# Fitting a helical minibinder to a Toprim domain

The surface this binder covers has a greasy middle and a charged rim. Leucines and isoleucines from the target's strands and an adjoining helix form the centre, with lysines, arginines and acidic side chains around them. The target is a Toprim domain-containing protein from Zophobas morio, and the binder is a 67-residue miniprotein that lays two helices across this patch.

Target sequence: MKFQEIILVEGKGDVERIKQAFPNDEIDFLISHGLGFNEKLLELCRQANESRGLIVFTDPDGPGNKIREKVNEYLNFKCKNAFIDKKKIVDHGKIGVAEAELVDIVEAIKNAVTFEGNNGETIS

Starting binder: MEKPMTKKELEQELKNILEAAAHMYEANFKANGGKPDKDESRGIIRVAIDSAKRAKKEYKEQQEAAQ

Co-folded model of the target and the binder:
Amino acid sequence: MKFQEIILVEGKGDVERIKQAFPNDEIDFLISHGLGFNEKLLELCRQANESRGLIVFTDPDGPGNKIREKVNEYLNFKCKNAFIDKKKIVDHGKIGVAEAELVDIVEAIKNAVTFEGNNGETIS
Amino acid sequence: MEKPMTKKELEQELKNILEAAAHMYEANFKANGGKPDKDESRGIIRVAIDSAKRAKKEYKEQQEAAQ
């Protein structure tokens, strides 16, 4: 199956993990490599969101949340966001997308929504 | 924006698409230690192609509706 939305991740490890969670799907990615304040990355994210839709799936940590905030602000909060359940992080001390259980990745992507559905609240 | 896209605005949007793609390819290439990555390259190219198609389709539809 081919995913409609482009998925924004931080690194190649995230790509490989998501591909394991969706082994029968063709997914296209944008990879930030920690360059979340790059104006051209933001412009590509806007283009992706307008053409196919964008799911922001960055790590549930300080740098990852900062990238998410910047992308969402640039897109007027009109993109979808996927989140790893923070309860799972406590068990291992350090969990990003690349380390998450495959079922949690599937759930995060399937439940992706825009912030407008949350009255414009930012991620805490 | 809601107003119709002009031909000049379409041309500028296509240029912006290509410039963003080229910049991000270079940035990702540097981040990979001077090596390309298939998934990174494909994502950038696919976004650029699909965005160009969307912009051209929207312009064409606006031209047809403005009879």

The binder's first helix runs along target K40, E43, L44 and Q47. Its second crosses the strands near target D28 and L30, and the loop between the helices reaches target K12.

All structures and binding effects here come from computation, not from experiment. Each mutant is built on and compared with the reference, meaning the best design so far, and mutations always refer to the binder.

1. D39Y/I44K/R54D is expected to hurt binding badly. In the reference, binder D39 forms a salt bridge with target K19, binder I44 rests on target L44, and binder R54 pairs with target E50. The mutant cannot be placed on the target with confidence, so its contacts are unknown. Removing one charge, reversing another and putting a lysine beside a leucine are all plausible costs, but they cannot be separated here.

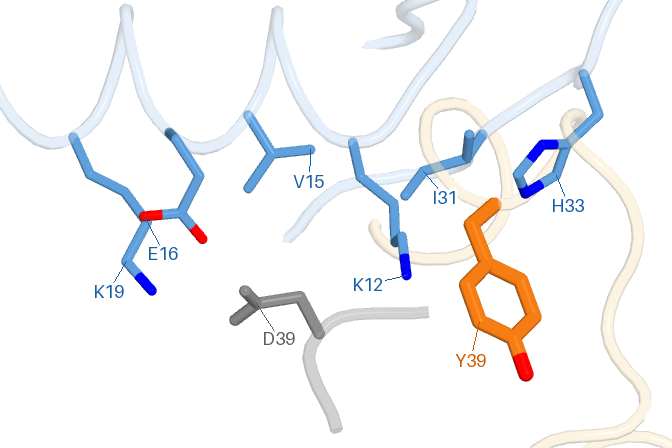
D39Y with the mutant laid onto the reference pose, near target K12, V15, E16 and K19; in the close-ups, old side chains are gray, new ones orange and target residues blue. Only one of the repeated predictions is pictured each time, with dashes for its possible hydrogen bonds; the text goes by what most predictions agree on, which may be fewer bonds.

2. N28D/D39S/R54F is also expected to hurt, though less severely. Binder D28 only grazes target H33, where the asparagine sat snugly. Binder S39 hydrogen bonds to target K19 but gives up the salt bridge and the contact with V15. Binder F54 still lies against target E50 and S51, with no charge to offer the glutamate. The lost ion pairs may explain the decline.

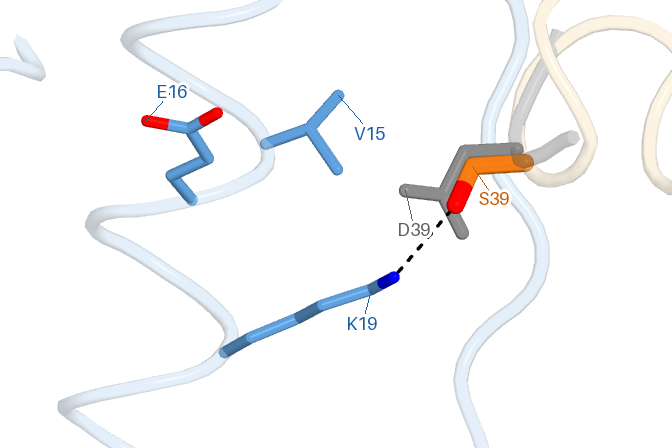
D39S beside target V15, E16 and K19.

3. With A31I/D50S, the change is expected to help. Binder I31 meets target H33 as the alanine did, with more hydrocarbon to lay against the ring. Binder S50 stays against target R52 without the former salt bridge. Elsewhere, binder N28 leaves target H33, binder V47 leaves target L44, and binder S51 loses its hydrogen bond to the backbone of target Q47. These contacts do not explain the gain, and neither mutation can take sole credit. This mutant becomes the reference.

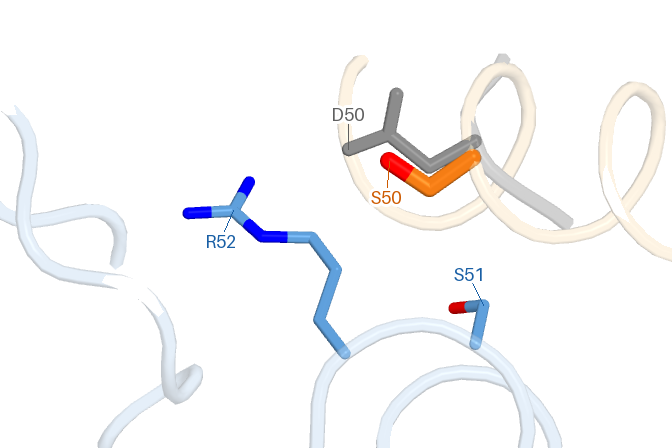
D50S next to target S51 and R52.

4. M24Y/D37E/R46K is expected to hurt a great deal. Binder Y24 keeps the methionine's contacts with target L41 and L44 but loses K40. Binder E37 touches target K12 without the aspartate's salt bridge, and binder K46 lacks the arginine's bridges to target E26 and D28. Binder R42 also lets go of target I27 and D28, and binder I44 of target L44. Two of these swaps preserve charge, which suggests that the reach and shape of a charged group matter too.

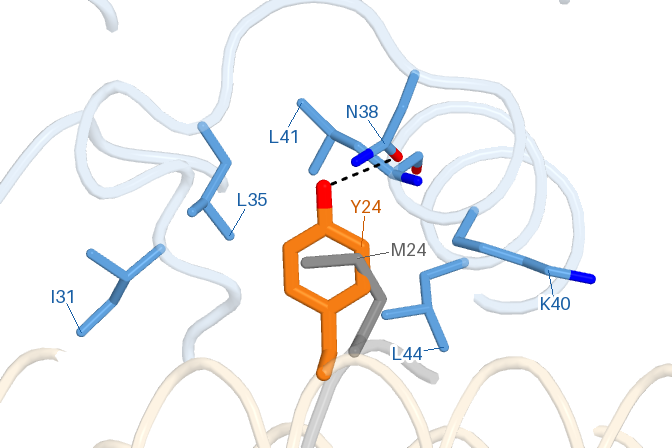
M24Y among target I31, L35, N38, K40, L41 and L44.

5. A21I is expected to hurt sharply. The binder's alanine just brushes target L44, while the isoleucine makes no lasting target contact. Binder E19 gains a salt bridge to target K40 and binder S51 a hydrogen bond to target Q47, so the contacts give no clear reason for the drop. One possibility is that a bulky, branched side chain disturbs how the binder's helices sit.

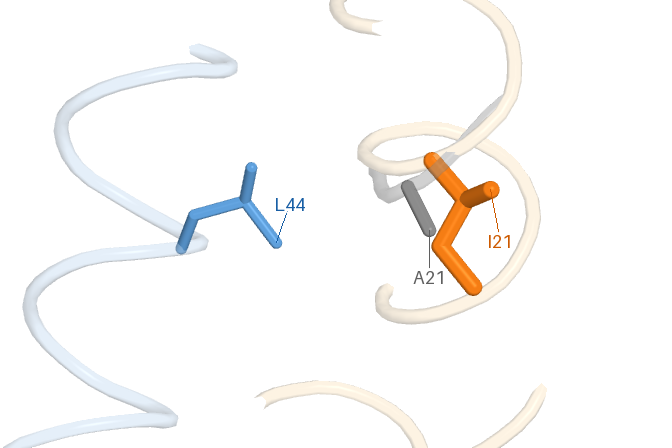
A21I near target L44.

6. For G43D, the prediction is again that it will hurt badly. Binder G43 lies close to target F29 and L30, and with aspartate there, no reliable complex emerges. Glycine lets a helix approach a strand very closely. An aspartate probably crowds that gap and brings negative charge near target D28.

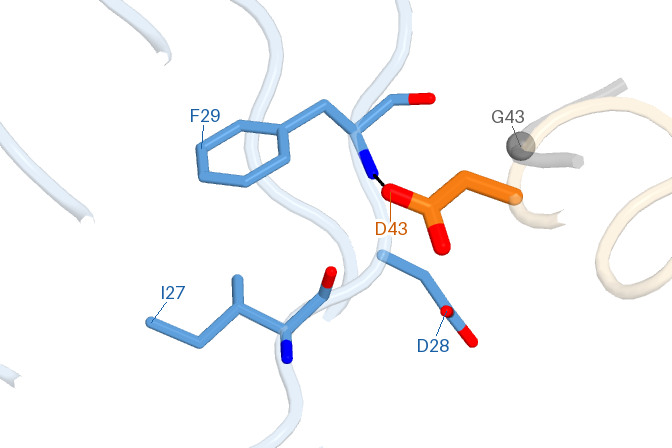
G43D in the reference pose's neighbourhood of target I27, D28 and F29.

7. N28H is expected to help. Binder N28 has no persistent target contact in the current reference, whereas the histidine settles against target H33 and hydrogen bonds to the backbone of target I31. Its ring offers both a flat face and polar nitrogens, which seems to suit the end of this strand. The mutation is carried forward in the new reference.

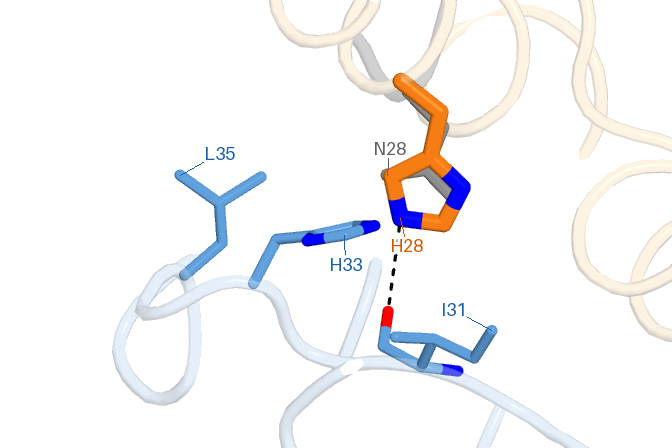
N28H with target I31, H33 and L35.

8. M24E/R54Y/K56I is expected to hurt heavily. Binder E24 keeps the methionine's neighbours, target K40, L41 and L44, and hydrogen bonds to target N38, which binder H23 releases. Binder Y54 stays beside target E50 and S51 but cannot form the salt bridge, while position 56 is off the interface before and after. Placing a carboxylate against leucines is a likely cost, and the missing ion pair could add to it.

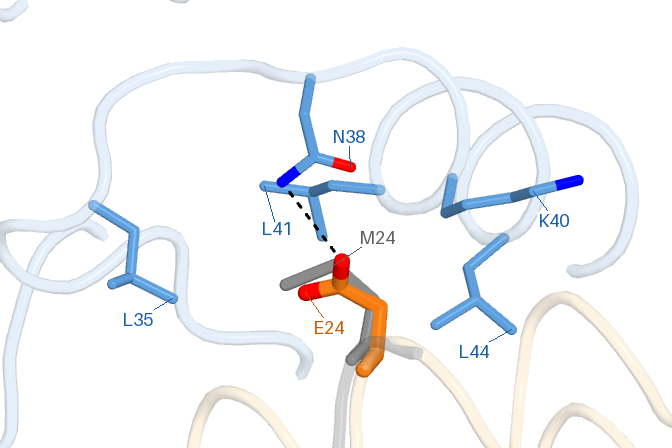
M24E amid target L35, N38, K40, L41 and L44.

9. A20T/P36A/A55L is expected to help. Binder T20 retains the alanine's contacts with target E43 and L44 and also reaches Q47, touching it and forming a hydrogen bond. Threonine's methyl and hydroxyl fit this partly greasy, partly polar spot. Binder N16 gains a hydrogen bond to target E43 and binder V47 returns to target L44, although binder S51 eases off target Q47. Positions 36 and 55 make no steady target contact either way, but could act through the binder's fold, so T20 is only the most visible candidate. All three mutations enter the reference.

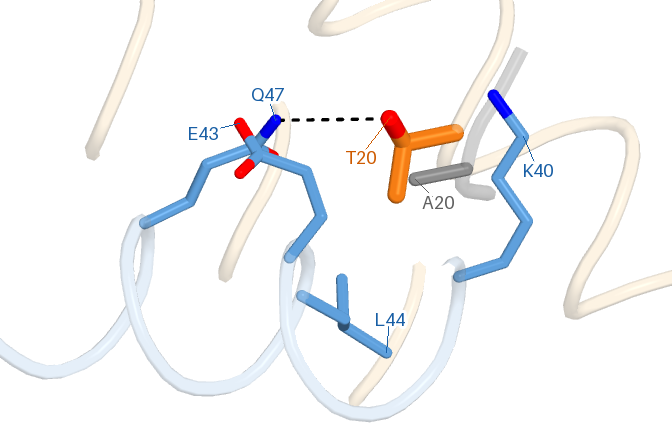
A20T facing target K40, E43, L44 and Q47.

10. E2N/I31Y is expected to make little difference. Binder position 2 remains away from the target, and binder Y31 leans on target H33 just as the isoleucine does. The salt bridge from binder R42 to target D28 drops out with no evident penalty. Position 31 appears to have room for a ring, but the reference stays as it is.

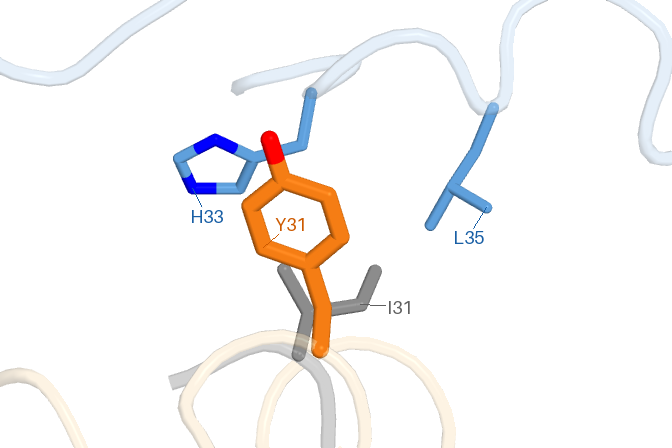
I31Y alongside target H33 and L35.

11. R42F is expected to hurt severely. Binder R42 hydrogen bonds to the backbone of target I27 and pairs with D28, and phenylalanine can do neither. The mutant has no trustworthy placement on the target. Since the previous mutant tolerates losing the salt bridge, the backbone hydrogen bond may be the more important job, or the ring may simply fit poorly.

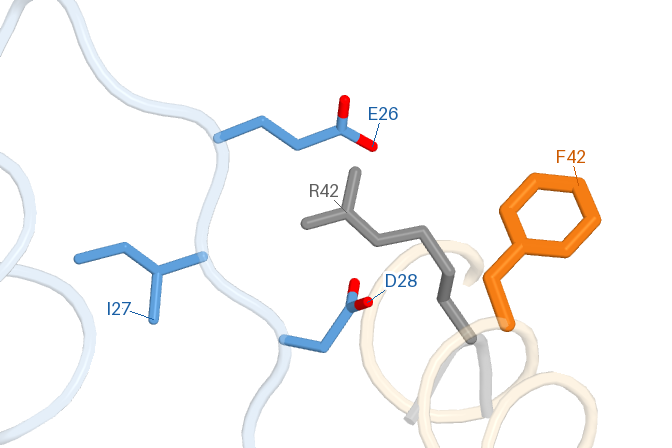
R42F with the mutant laid onto the reference pose, by target E26, I27 and D28.

12. E40P, too, is expected to hurt greatly. Binder E40 lies against target I31 and H33 and hydrogen bonds to the histidine, while the proline holds on to nothing. Other contacts go with it: binder I31 with target H33, binder R42 with target D28, and binder R54 with target E50. Proline lacks both the glutamate's reach and a backbone NH, so it may unsettle the start of the second helix as well.

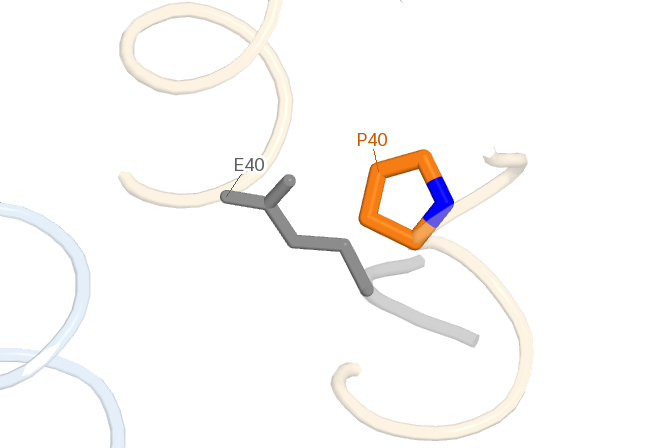
E40P with the reference binder laid onto the mutant's pose, where no target residue is near enough to be drawn.

13. D37L/E40F is expected to hurt by a wide margin. The reference uses binder D37 for a salt bridge to target K12 and binder E40 for a hydrogen bond to target H33. With both made hydrophobic, the binding position becomes uncertain. This corner probably needs polar partners, though the share of each mutation is unknown.

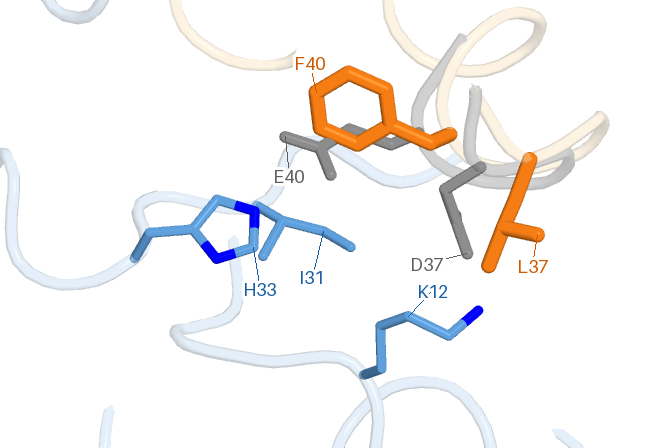
E40F and D37L with the mutant laid onto the reference pose, near target K12, I31 and H33.

14. D37Q/R46K is expected to hurt badly as well. Glutamine removes the charge facing target K12, and lysine replaces the broad guanidinium group that spans target E26 and D28. No dependable complex is predicted. The same two positions change in mutant 4, which strengthens the case that at least one needs its original residue, without saying which.

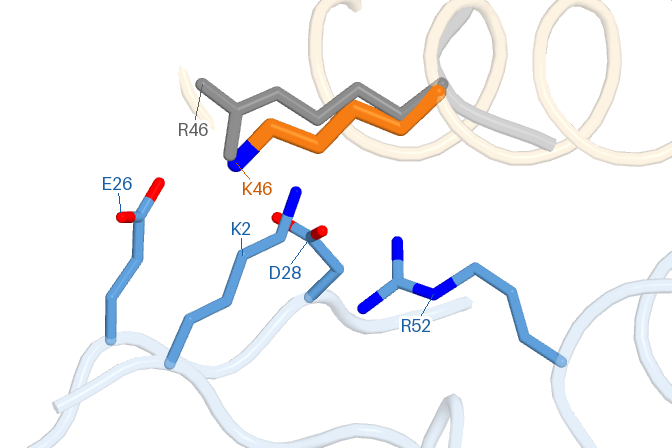
R46K with the mutant laid onto the reference pose, among target K2, E26, D28 and R52.

15. M24G/D39Q is expected to hurt substantially. Where the methionine covers target K40, L41 and L44, binder G24 only skims L44, and binder V47 also loses that leucine. Binder Q39 touches target V15 and F29 and no longer sets a negative charge beside E16, but it forfeits the bridge to K19. Thinner hydrophobic cover, the lost ion pair and glycine's tendency to loosen a helix could all contribute.

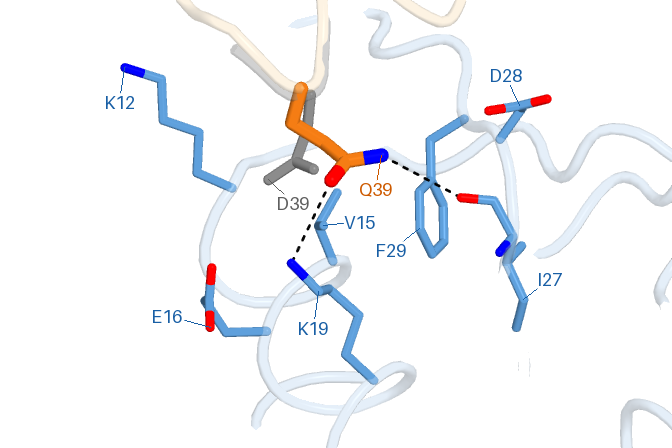
D39Q surrounded by target K12, V15, E16, K19, I27, D28 and F29.

16. I44F is expected to hurt markedly. Binder I44 makes only light contact with target L30 and L44, and the phenylalanine presses more fully on L44. Meanwhile binder D39 loses target V15, and binder R42 loses its bridge to target D28. The ring may be too large for the space, so that closer local contact comes with a poorer overall fit.

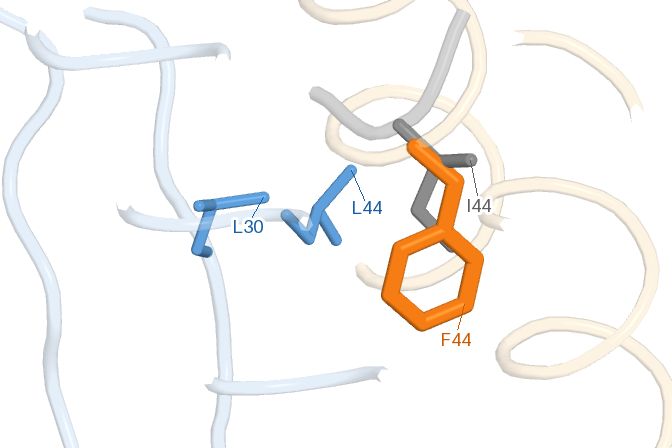
I44F opposite target L30 and L44.

17. I44V is expected to leave binding about the same. Valine touches target L30 and L44 as lightly as isoleucine does, and binder A27 and H28 pick up target L35. The contacts with target V15 and D28 that vanish in I44F vanish here too, so those losses alone cannot explain that mutant's drop. Side-chain bulk is the likelier cause. The reference keeps I44.

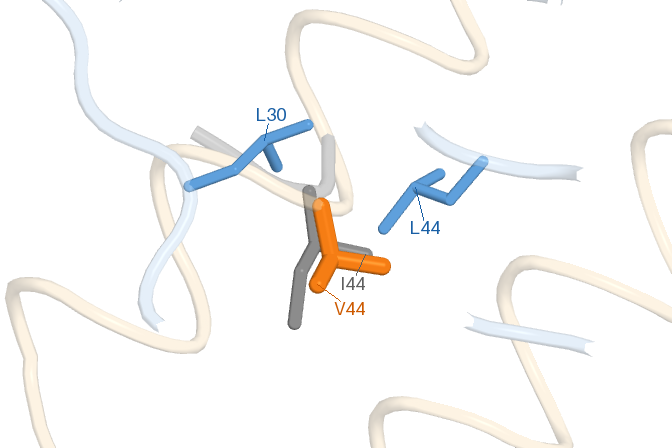
I44V opposite target L30 and L44.

The best design is mutant 9, which carries A20T/N28H/A31I/P36A/D50S/A55L relative to the start. It is predicted to bind far better than the starting binder, and its interface is modelled with confidence. The contacts first seen for binder H28 are not steady in this final model, so the reason for that mutation's benefit remains tentative.

Final binder: MEKPMTKKELEQELKNILETAAHMYEAHFKINGGKADKDESRGIIRVAISSAKRLKKEYKEQQEAAQ

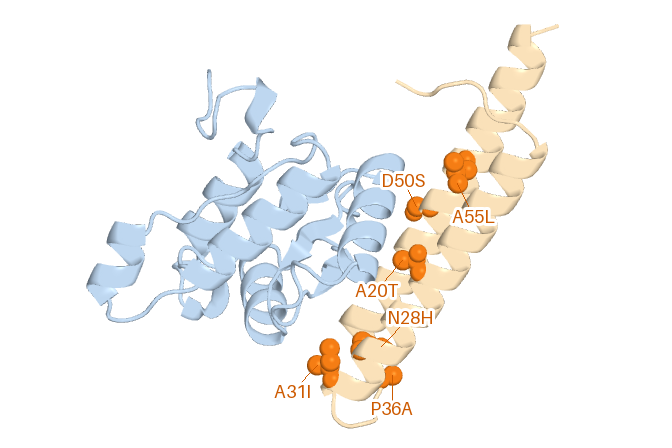
The final complex, with the target in pale blue, the binder in pale orange and the side chains that differ from the start as orange spheres.

So what does this target want? In the centre, the predictions favor hydrophobic side chains of moderate size. Binder M24 covers target L41 and L44, and binder V47, never itself mutated, sits among target I6, L30, L44 and A48. Binder position 44 takes isoleucine or valine, while A21 and G43 are best left small. Near target H33, the favored design has histidine at binder position 28 and isoleucine at 31, where tyrosine also seems tolerated. It places threonine at 20 to meet target Q47, and manages with serine at 50.

Around the rim, the predictions favor keeping the original polar partners. Binder R42 against target I27 and D28, and binder E40 against target H33, have support from single mutations. The evidence is less direct for binder D37 with target K12, D39 with target K19, R46 with target E26 and D28, and R54 with target E50, since these only change alongside other positions. The changes to avoid, by these predictions, are extra bulk at binder positions 21 and 44, aspartate at 43, proline at 40, and swaps that strip the rim of its charged side chains or alter their reach.